User: The target is the death domain-containing protein from Amphimedon queenslandica.

Target sequence: MAEGHQLNTYIRDLNTVLSNLSHFPKDKWRSFGLEAGLYEPTLSAIEANHRGDVEGCFRECVSLWLKKKDGVDKKGAPTWLRLGDILEEIGEKDLADEIRRHG

Starting minibinder: SMSPEDLYLYFYNLDHLALLREWAEEIREEMRENQREIEENRRQGGSQQRQQELEQEQRELQQNLQNTLRWIQEVEQKIAALA

Expert: Every structure and binding outcome here is a prediction from a modeled interface, not a measurement.

User: What happens with the binder swaps His16Leu and Leu19Tyr?

Expert: Computed binding goes up, so this candidate becomes the template, the design that further swaps build on. Both positions lie in the binder's first helix. Tyr19 keeps leucine's contact with target Lys67 and also reaches target Ser63, hydrogen bonding to its backbone. Leu16 only grazes target Asn49 and Glu60, whereas histidine rests against Glu60. Tyrosine's longer reach may explain the gain, but neither swap is tested alone.

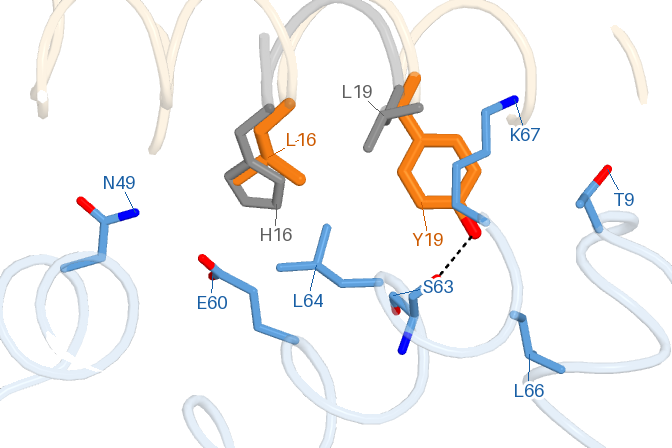
Leu19Tyr and His16Leu, with old side chains in gray, new ones in orange, and target residues including Glu60, Ser63 and Lys67 in blue. Only one of the repeated predictions is pictured each time, with dashes for its possible hydrogen bonds; the discussion ignores those that don't recur across predictions.

User: How about Tyr12Met, Asn13Tyr and Glu30Asp?

Expert: Predicted binding is greatly reduced, and no reliable bound arrangement emerges. In the template's first helix, Tyr12 lies against target Ala45 and Leu64 and hydrogen bonds to target Glu60. Binder Asn13 hydrogen bonds to target Asn49, and binder Glu30 forms a salt bridge with target Arg12. Disturbing any of these could matter.

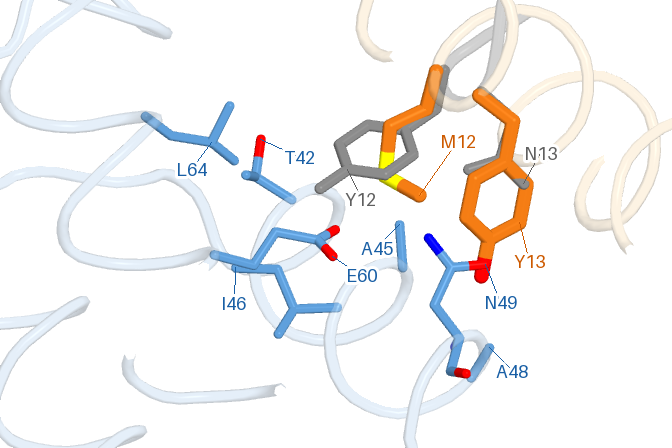
Tyr12Met and Asn13Tyr overlaid on the template's pose, near target Ala45, Asn49 and Glu60.

User: And Tyr12Arg with Ile27Leu?

Expert: The pair is predicted to be very harmful, leaving the binder's placement uncertain. Arginine puts a flexible, charged chain where Tyr12's ring covers target Ala45 and Leu64, plausibly a poor match. Ile27Leu also reshapes a first-helix side chain touching target Ile11, so the blame cannot be assigned.

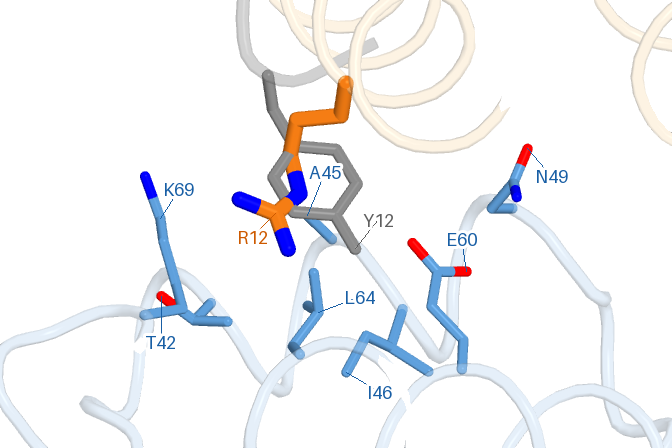
Tyr12Arg beside target Ala45, Glu60 and Leu64.

User: What does Glu30Met do alone?

Expert: It is expected to reduce affinity, so the template stays. Neutral methionine cannot keep the salt bridge to target Arg12 and merely brushes that residue, which probably contributes. Binder Trp23 also loses its hydrogen bond to the backbone of target Thr9.

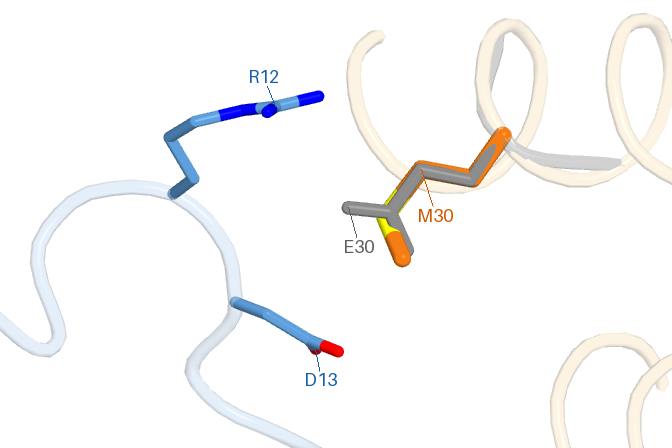
Glu30Met near target Arg12 and Asp13, with the old binder overlaid on the new pose.

User: What about Glu26Arg, Glu30Asp and Lys78Asp?

Expert: Computed binding goes down sharply, with no dependable pose. The swaps reverse the charge of Glu26, which touches target Tyr10, and shorten the acid paired with target Arg12. In the second helix, they remove a lysine that hydrogen bonds to the backbone of target Asn49, a donor role that aspartate cannot normally fill.

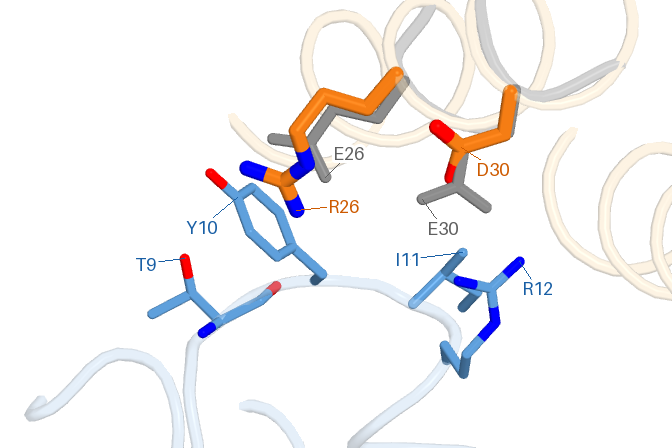
Glu26Arg and Glu30Asp overlaid on the template's pose, near target Tyr10 and Arg12.

User: How does a candidate with Leu9Met, Tyr12Leu and Trp71Tyr fare?

Expert: Predicted binding is much reduced, and the binder cannot be placed with confidence. In the template, Leu9 meets target Ala45 and Ala48, while Trp71 in the second helix lies against target Arg59 and Glu60. Both side chains change shape, and position 12 loses its ring and the hydroxyl that bonds to target Glu60. Poorer packing is one possible cause.

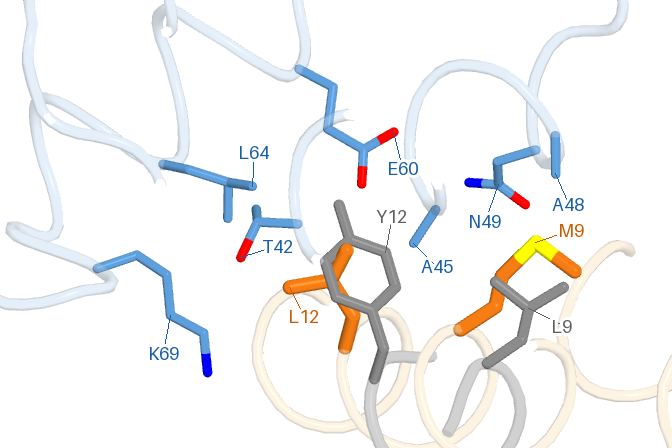
Tyr12Leu and Leu9Met with target Ala45, Ala48, Glu60 and Leu64.

User: What if Asn64His is the only swap?

Expert: Predicted binding is essentially unchanged, and the template keeps Asn64. At this second-helix position, histidine preserves the hydrogen bond to target Asn15 and adds packing against target Ile11 and Asn15, without a clear benefit.

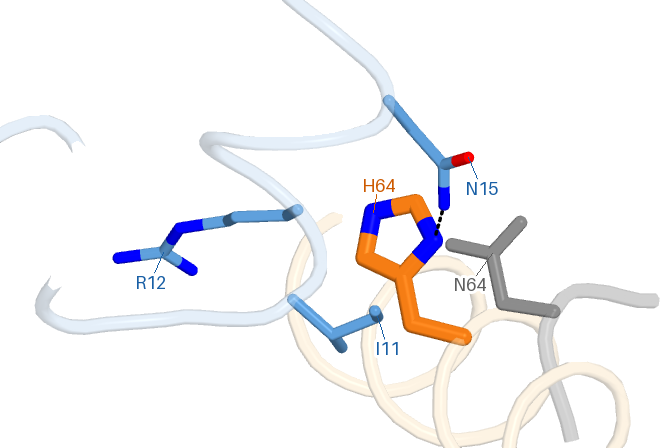
Asn64His near target Ile11, Arg12 and Asn15.

User: What comes of Tyr19Phe, Trp23Phe and Glu40Arg?

Expert: Together these first-helix swaps are predicted to be harmful. Phe19 still touches target Ser63 and Lys67 but lacks the hydroxyl for the backbone hydrogen bond. Phe23 stays against target Thr9, Tyr10, Ile11 and Leu14, losing tryptophan's hydrogen bond to Thr9 and its contact with target Ser63. Position 40 has no lasting target contact either way.

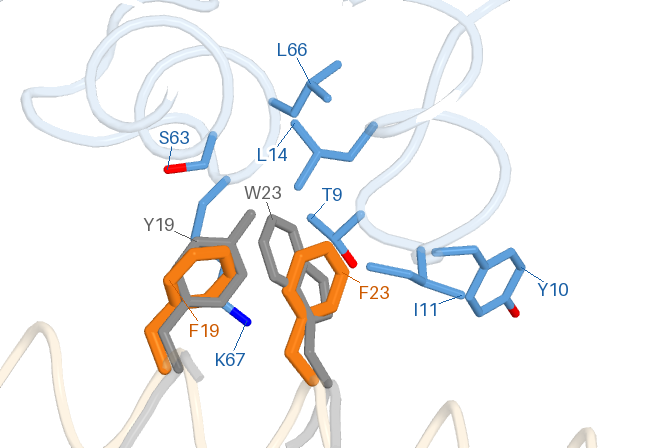
Trp23Phe and Tyr19Phe among target Thr9, Leu14, Ser63 and Lys67.

User: And Trp23Phe by itself?

Expert: That swap is expected to enhance affinity, and it joins the template. The smaller ring leaves target Thr9, Tyr10 and Ile11 and sits against target Leu14, Ser63, Leu66 and Lys67, perhaps fitting this helical surface better. Binder Glu26 gains a salt bridge to target Lys67. This suggests the previous candidate suffers from its other swaps, more likely Tyr19Phe.

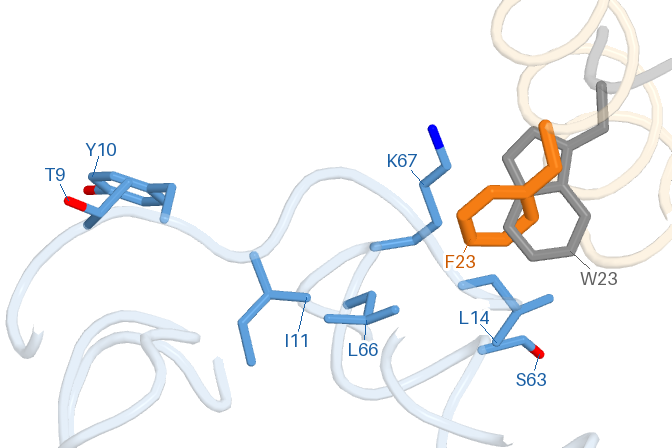
Trp23Phe with target Leu14, Ser63, Leu66 and Lys67.

User: What do Asp15Gly, Tyr19Trp and Lys78Asn do?

Expert: Computed binding goes down steeply, and the binder shifts. Glycine removes the first helix's salt bridge to target Lys69 and generally destabilizes helices. The bulkier Trp19 keeps target Lys67 but trades target Leu64 for Thr9 and Ser63. Binder Asn78 hydrogen bonds to target Asn49 without lysine's packing. Each could contribute.

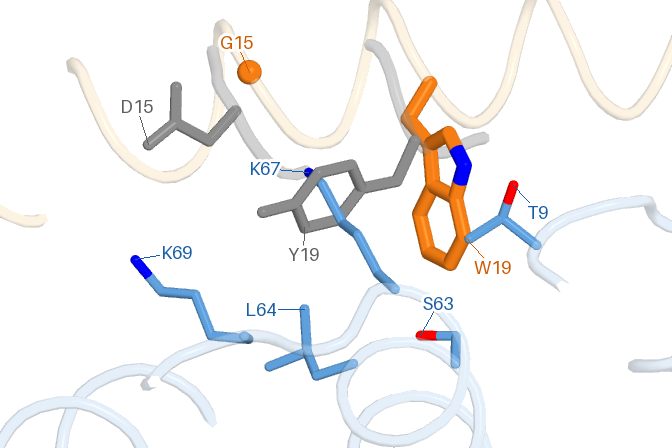
Tyr19Trp and Asp15Gly near target Leu64, Lys67 and Lys69.

User: How about Thr68Tyr with Ala81Glu?

Expert: Predicted binding is reduced, so neither second-helix swap is kept. Thr68 only skims target Asn15, whereas tyrosine reaches target Leu14. Position 81 has no persistent contact before or after. The contacts do not explain the decline.

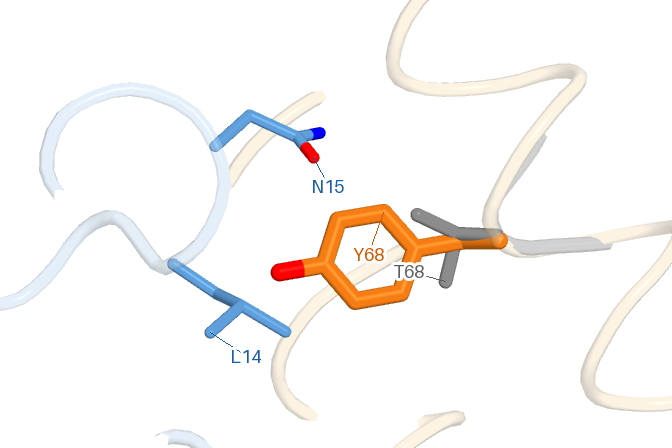
Thr68Tyr beside target Leu14 and Asn15.

User: What about Leu16Trp, Glu25Arg and Asn64Gln?

Expert: This candidate is expected to reduce affinity greatly, and its pose is unresolved. Leu16 rests against target Glu60 in the current template, where tryptophan may be too large. Glutamine lengthens the side chain touching target Asn15, while binder Glu25 has no steady partner on the target. Their effects cannot be separated.

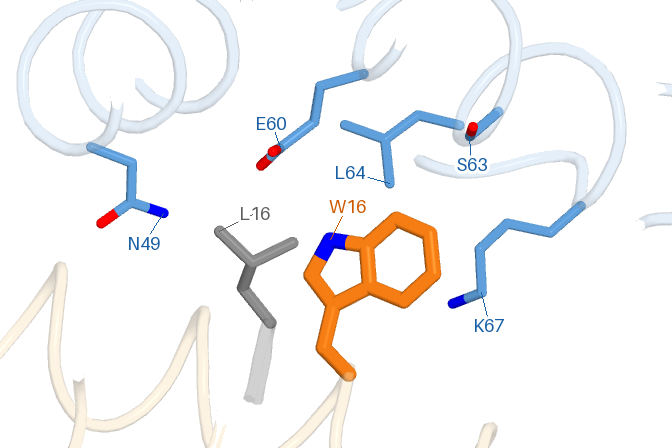
Leu16Trp near target Asn49, Glu60 and Leu64.

User: What does Asn64His do now that the template carries Phe23?

Expert: Here it is predicted to be strongly harmful. Asn64 simply touches target Asn15, while histidine again hydrogen bonds to it and reaches target Ile11. This time, however, the binder moves, taking Tyr19 off target Leu64 and Phe23 off target Leu14. The local gain seems to cost packing elsewhere.

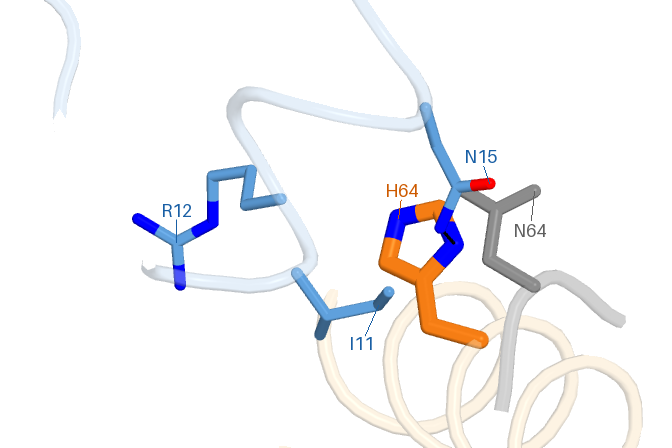
Asn64His with target Ile11 and Asn15.

User: And Glu74Asp?

Expert: Computed binding goes down a long way. Glu74, in the second helix, forms a salt bridge with target Arg59, whereas aspartate holds no steady contact. The charge is the same, so the shorter reach is the likely problem. Binder Leu16 also loses target Glu60, and binder Phe23 loses target Ser63.

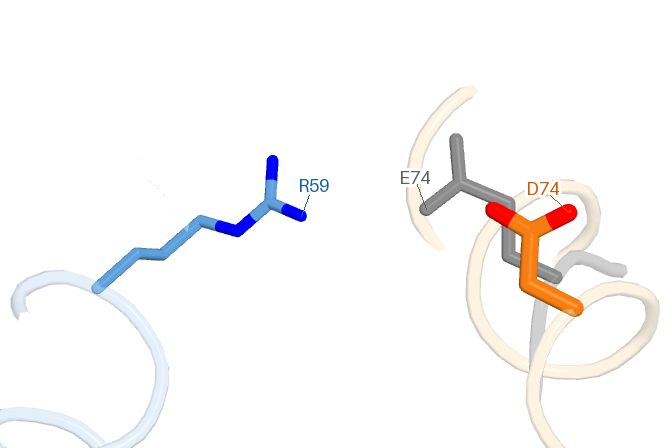
Glu74Asp and target Arg59.

User: What happens with Tyr12Phe, Leu16Met and Glu22Leu?

Expert: Predicted binding is severely reduced, with no trustworthy pose. Phenylalanine keeps the ring at position 12 but cannot hydrogen bond to target Glu60, and Met16 alters another side chain touching that residue. Leu22, also in the first helix, cannot make glutamate's salt bridge to target Lys67. Losing these polar links is a plausible cause.

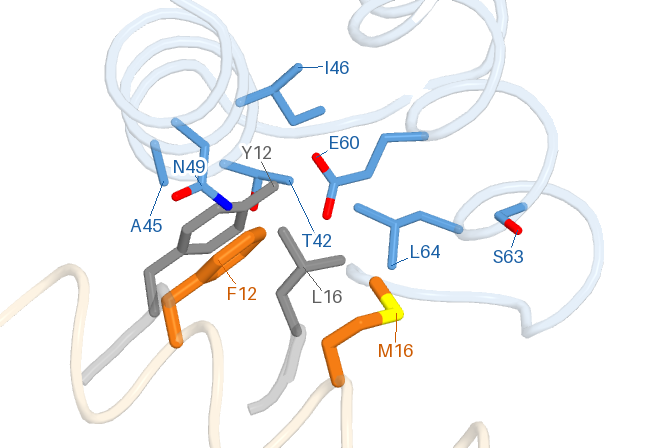
Tyr12Phe and Leu16Met near target Ala45, Glu60 and Leu64.

User: How do Glu30Met, Asn64His and Thr68Tyr fare together?

Expert: Computed binding goes up greatly, and this candidate becomes the template. In the previous one, Glu30 sits near target Asp13, a like charge. Met30 removes that repulsion and lies against target Arg12. Binder His64 and Tyr68 both hydrogen bond to target Asp13, with His64 still touching target Asn15 and Tyr68 also bonding to the backbone of target Leu14. Binder Glu26 moves its salt bridge from target Lys67 to Arg12.

None of these swaps helps in its earlier candidates, so they appear to cooperate. Removing the acid may let target Asp13 settle against the new hydrogen bond donors.

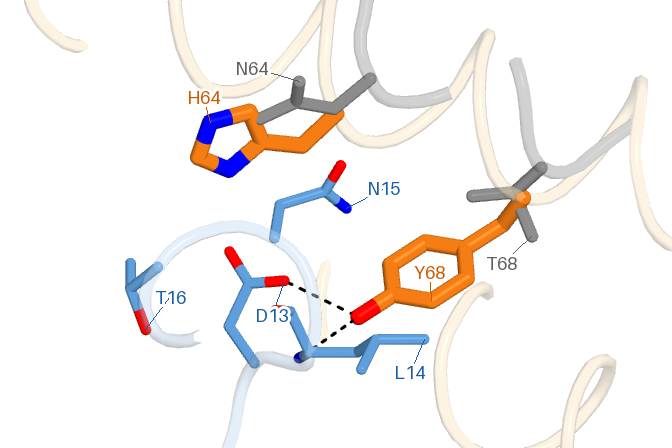
Asn64His and Thr68Tyr with target Asp13, Leu14 and Asn15.

User: What about His64Gln, Asn67Asp and Tyr68Thr?

Expert: They are expected to reduce affinity substantially, so the template stands. Gln64 hydrogen bonds to target Asn15 instead of Asp13, binder Asp67 loses asparagine's bond to target Asn15, and the short Thr68 no longer reaches target Asp13 or Leu14. The binder shifts, and its Phe23 leaves target Ser63 and Leu66. This fits the idea that the network around target Asp13 steadies the pose.

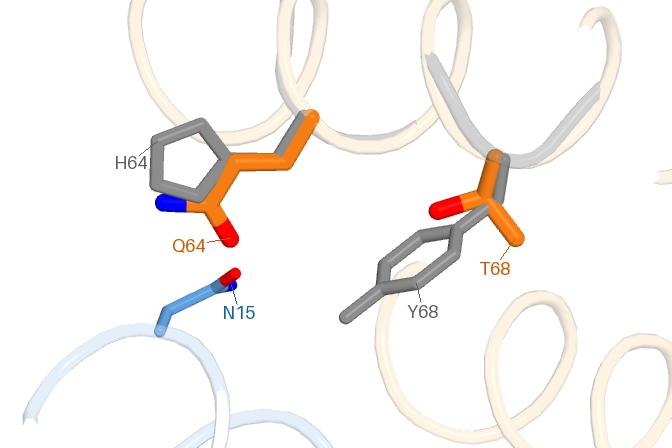
His64Gln and Tyr68Thr near target Asn15, with the old binder overlaid on the new pose.

User: Which design is best overall, and what does this target want from a binder?

Expert: The best carries His16Leu, Leu19Tyr, Trp23Phe, Glu30Met, Asn64His and Thr68Tyr. Its predicted binding is greatly improved over the start, and its interface is modeled with confidence.

Final sequence: SMSPEDLYLYFYNLDLLAYLREFAEEIREMMRENQREIEENRRQGGSQQRQQELEQEQRELQQHLQNYLRWIQEVEQKIAALA

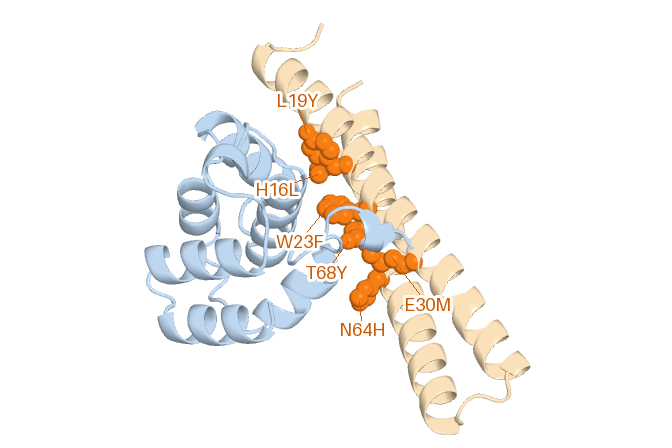
The whole final complex, with the target in pale blue, the binder in pale orange, and side chains that differ from the start as orange spheres.

On the first helix, the predictions favor aromatic rings of the right size: Tyr12 against target Ala45, Glu60 and Leu64, Tyr19 against target Leu64 and Lys67, and Phe23 rather than tryptophan against target Leu14 and Leu66. Binder Leu9 and Leu16 add nonpolar packing.

Around target Asp13, they favor neutral Met30 together with the hydrogen bond donors His64 and Tyr68, introduced as a set. The target's basic residues are best met by acids long enough to reach: binder Asp15, Glu22, Glu26 and Glu74 pair with target Lys69, Lys67, Arg12 and Arg59, respectively. Binder Asn13 and Lys78 hydrogen bond to target Asn49, and binder Asn67 to target Asn15.

The predictions argue against shortening Glu74 or splitting up the set at positions 30, 64 and 68. They also disfavor replacing Tyr12 or Lys78 and placing tryptophan at 16 or 19, though that evidence comes only from candidates with several swaps.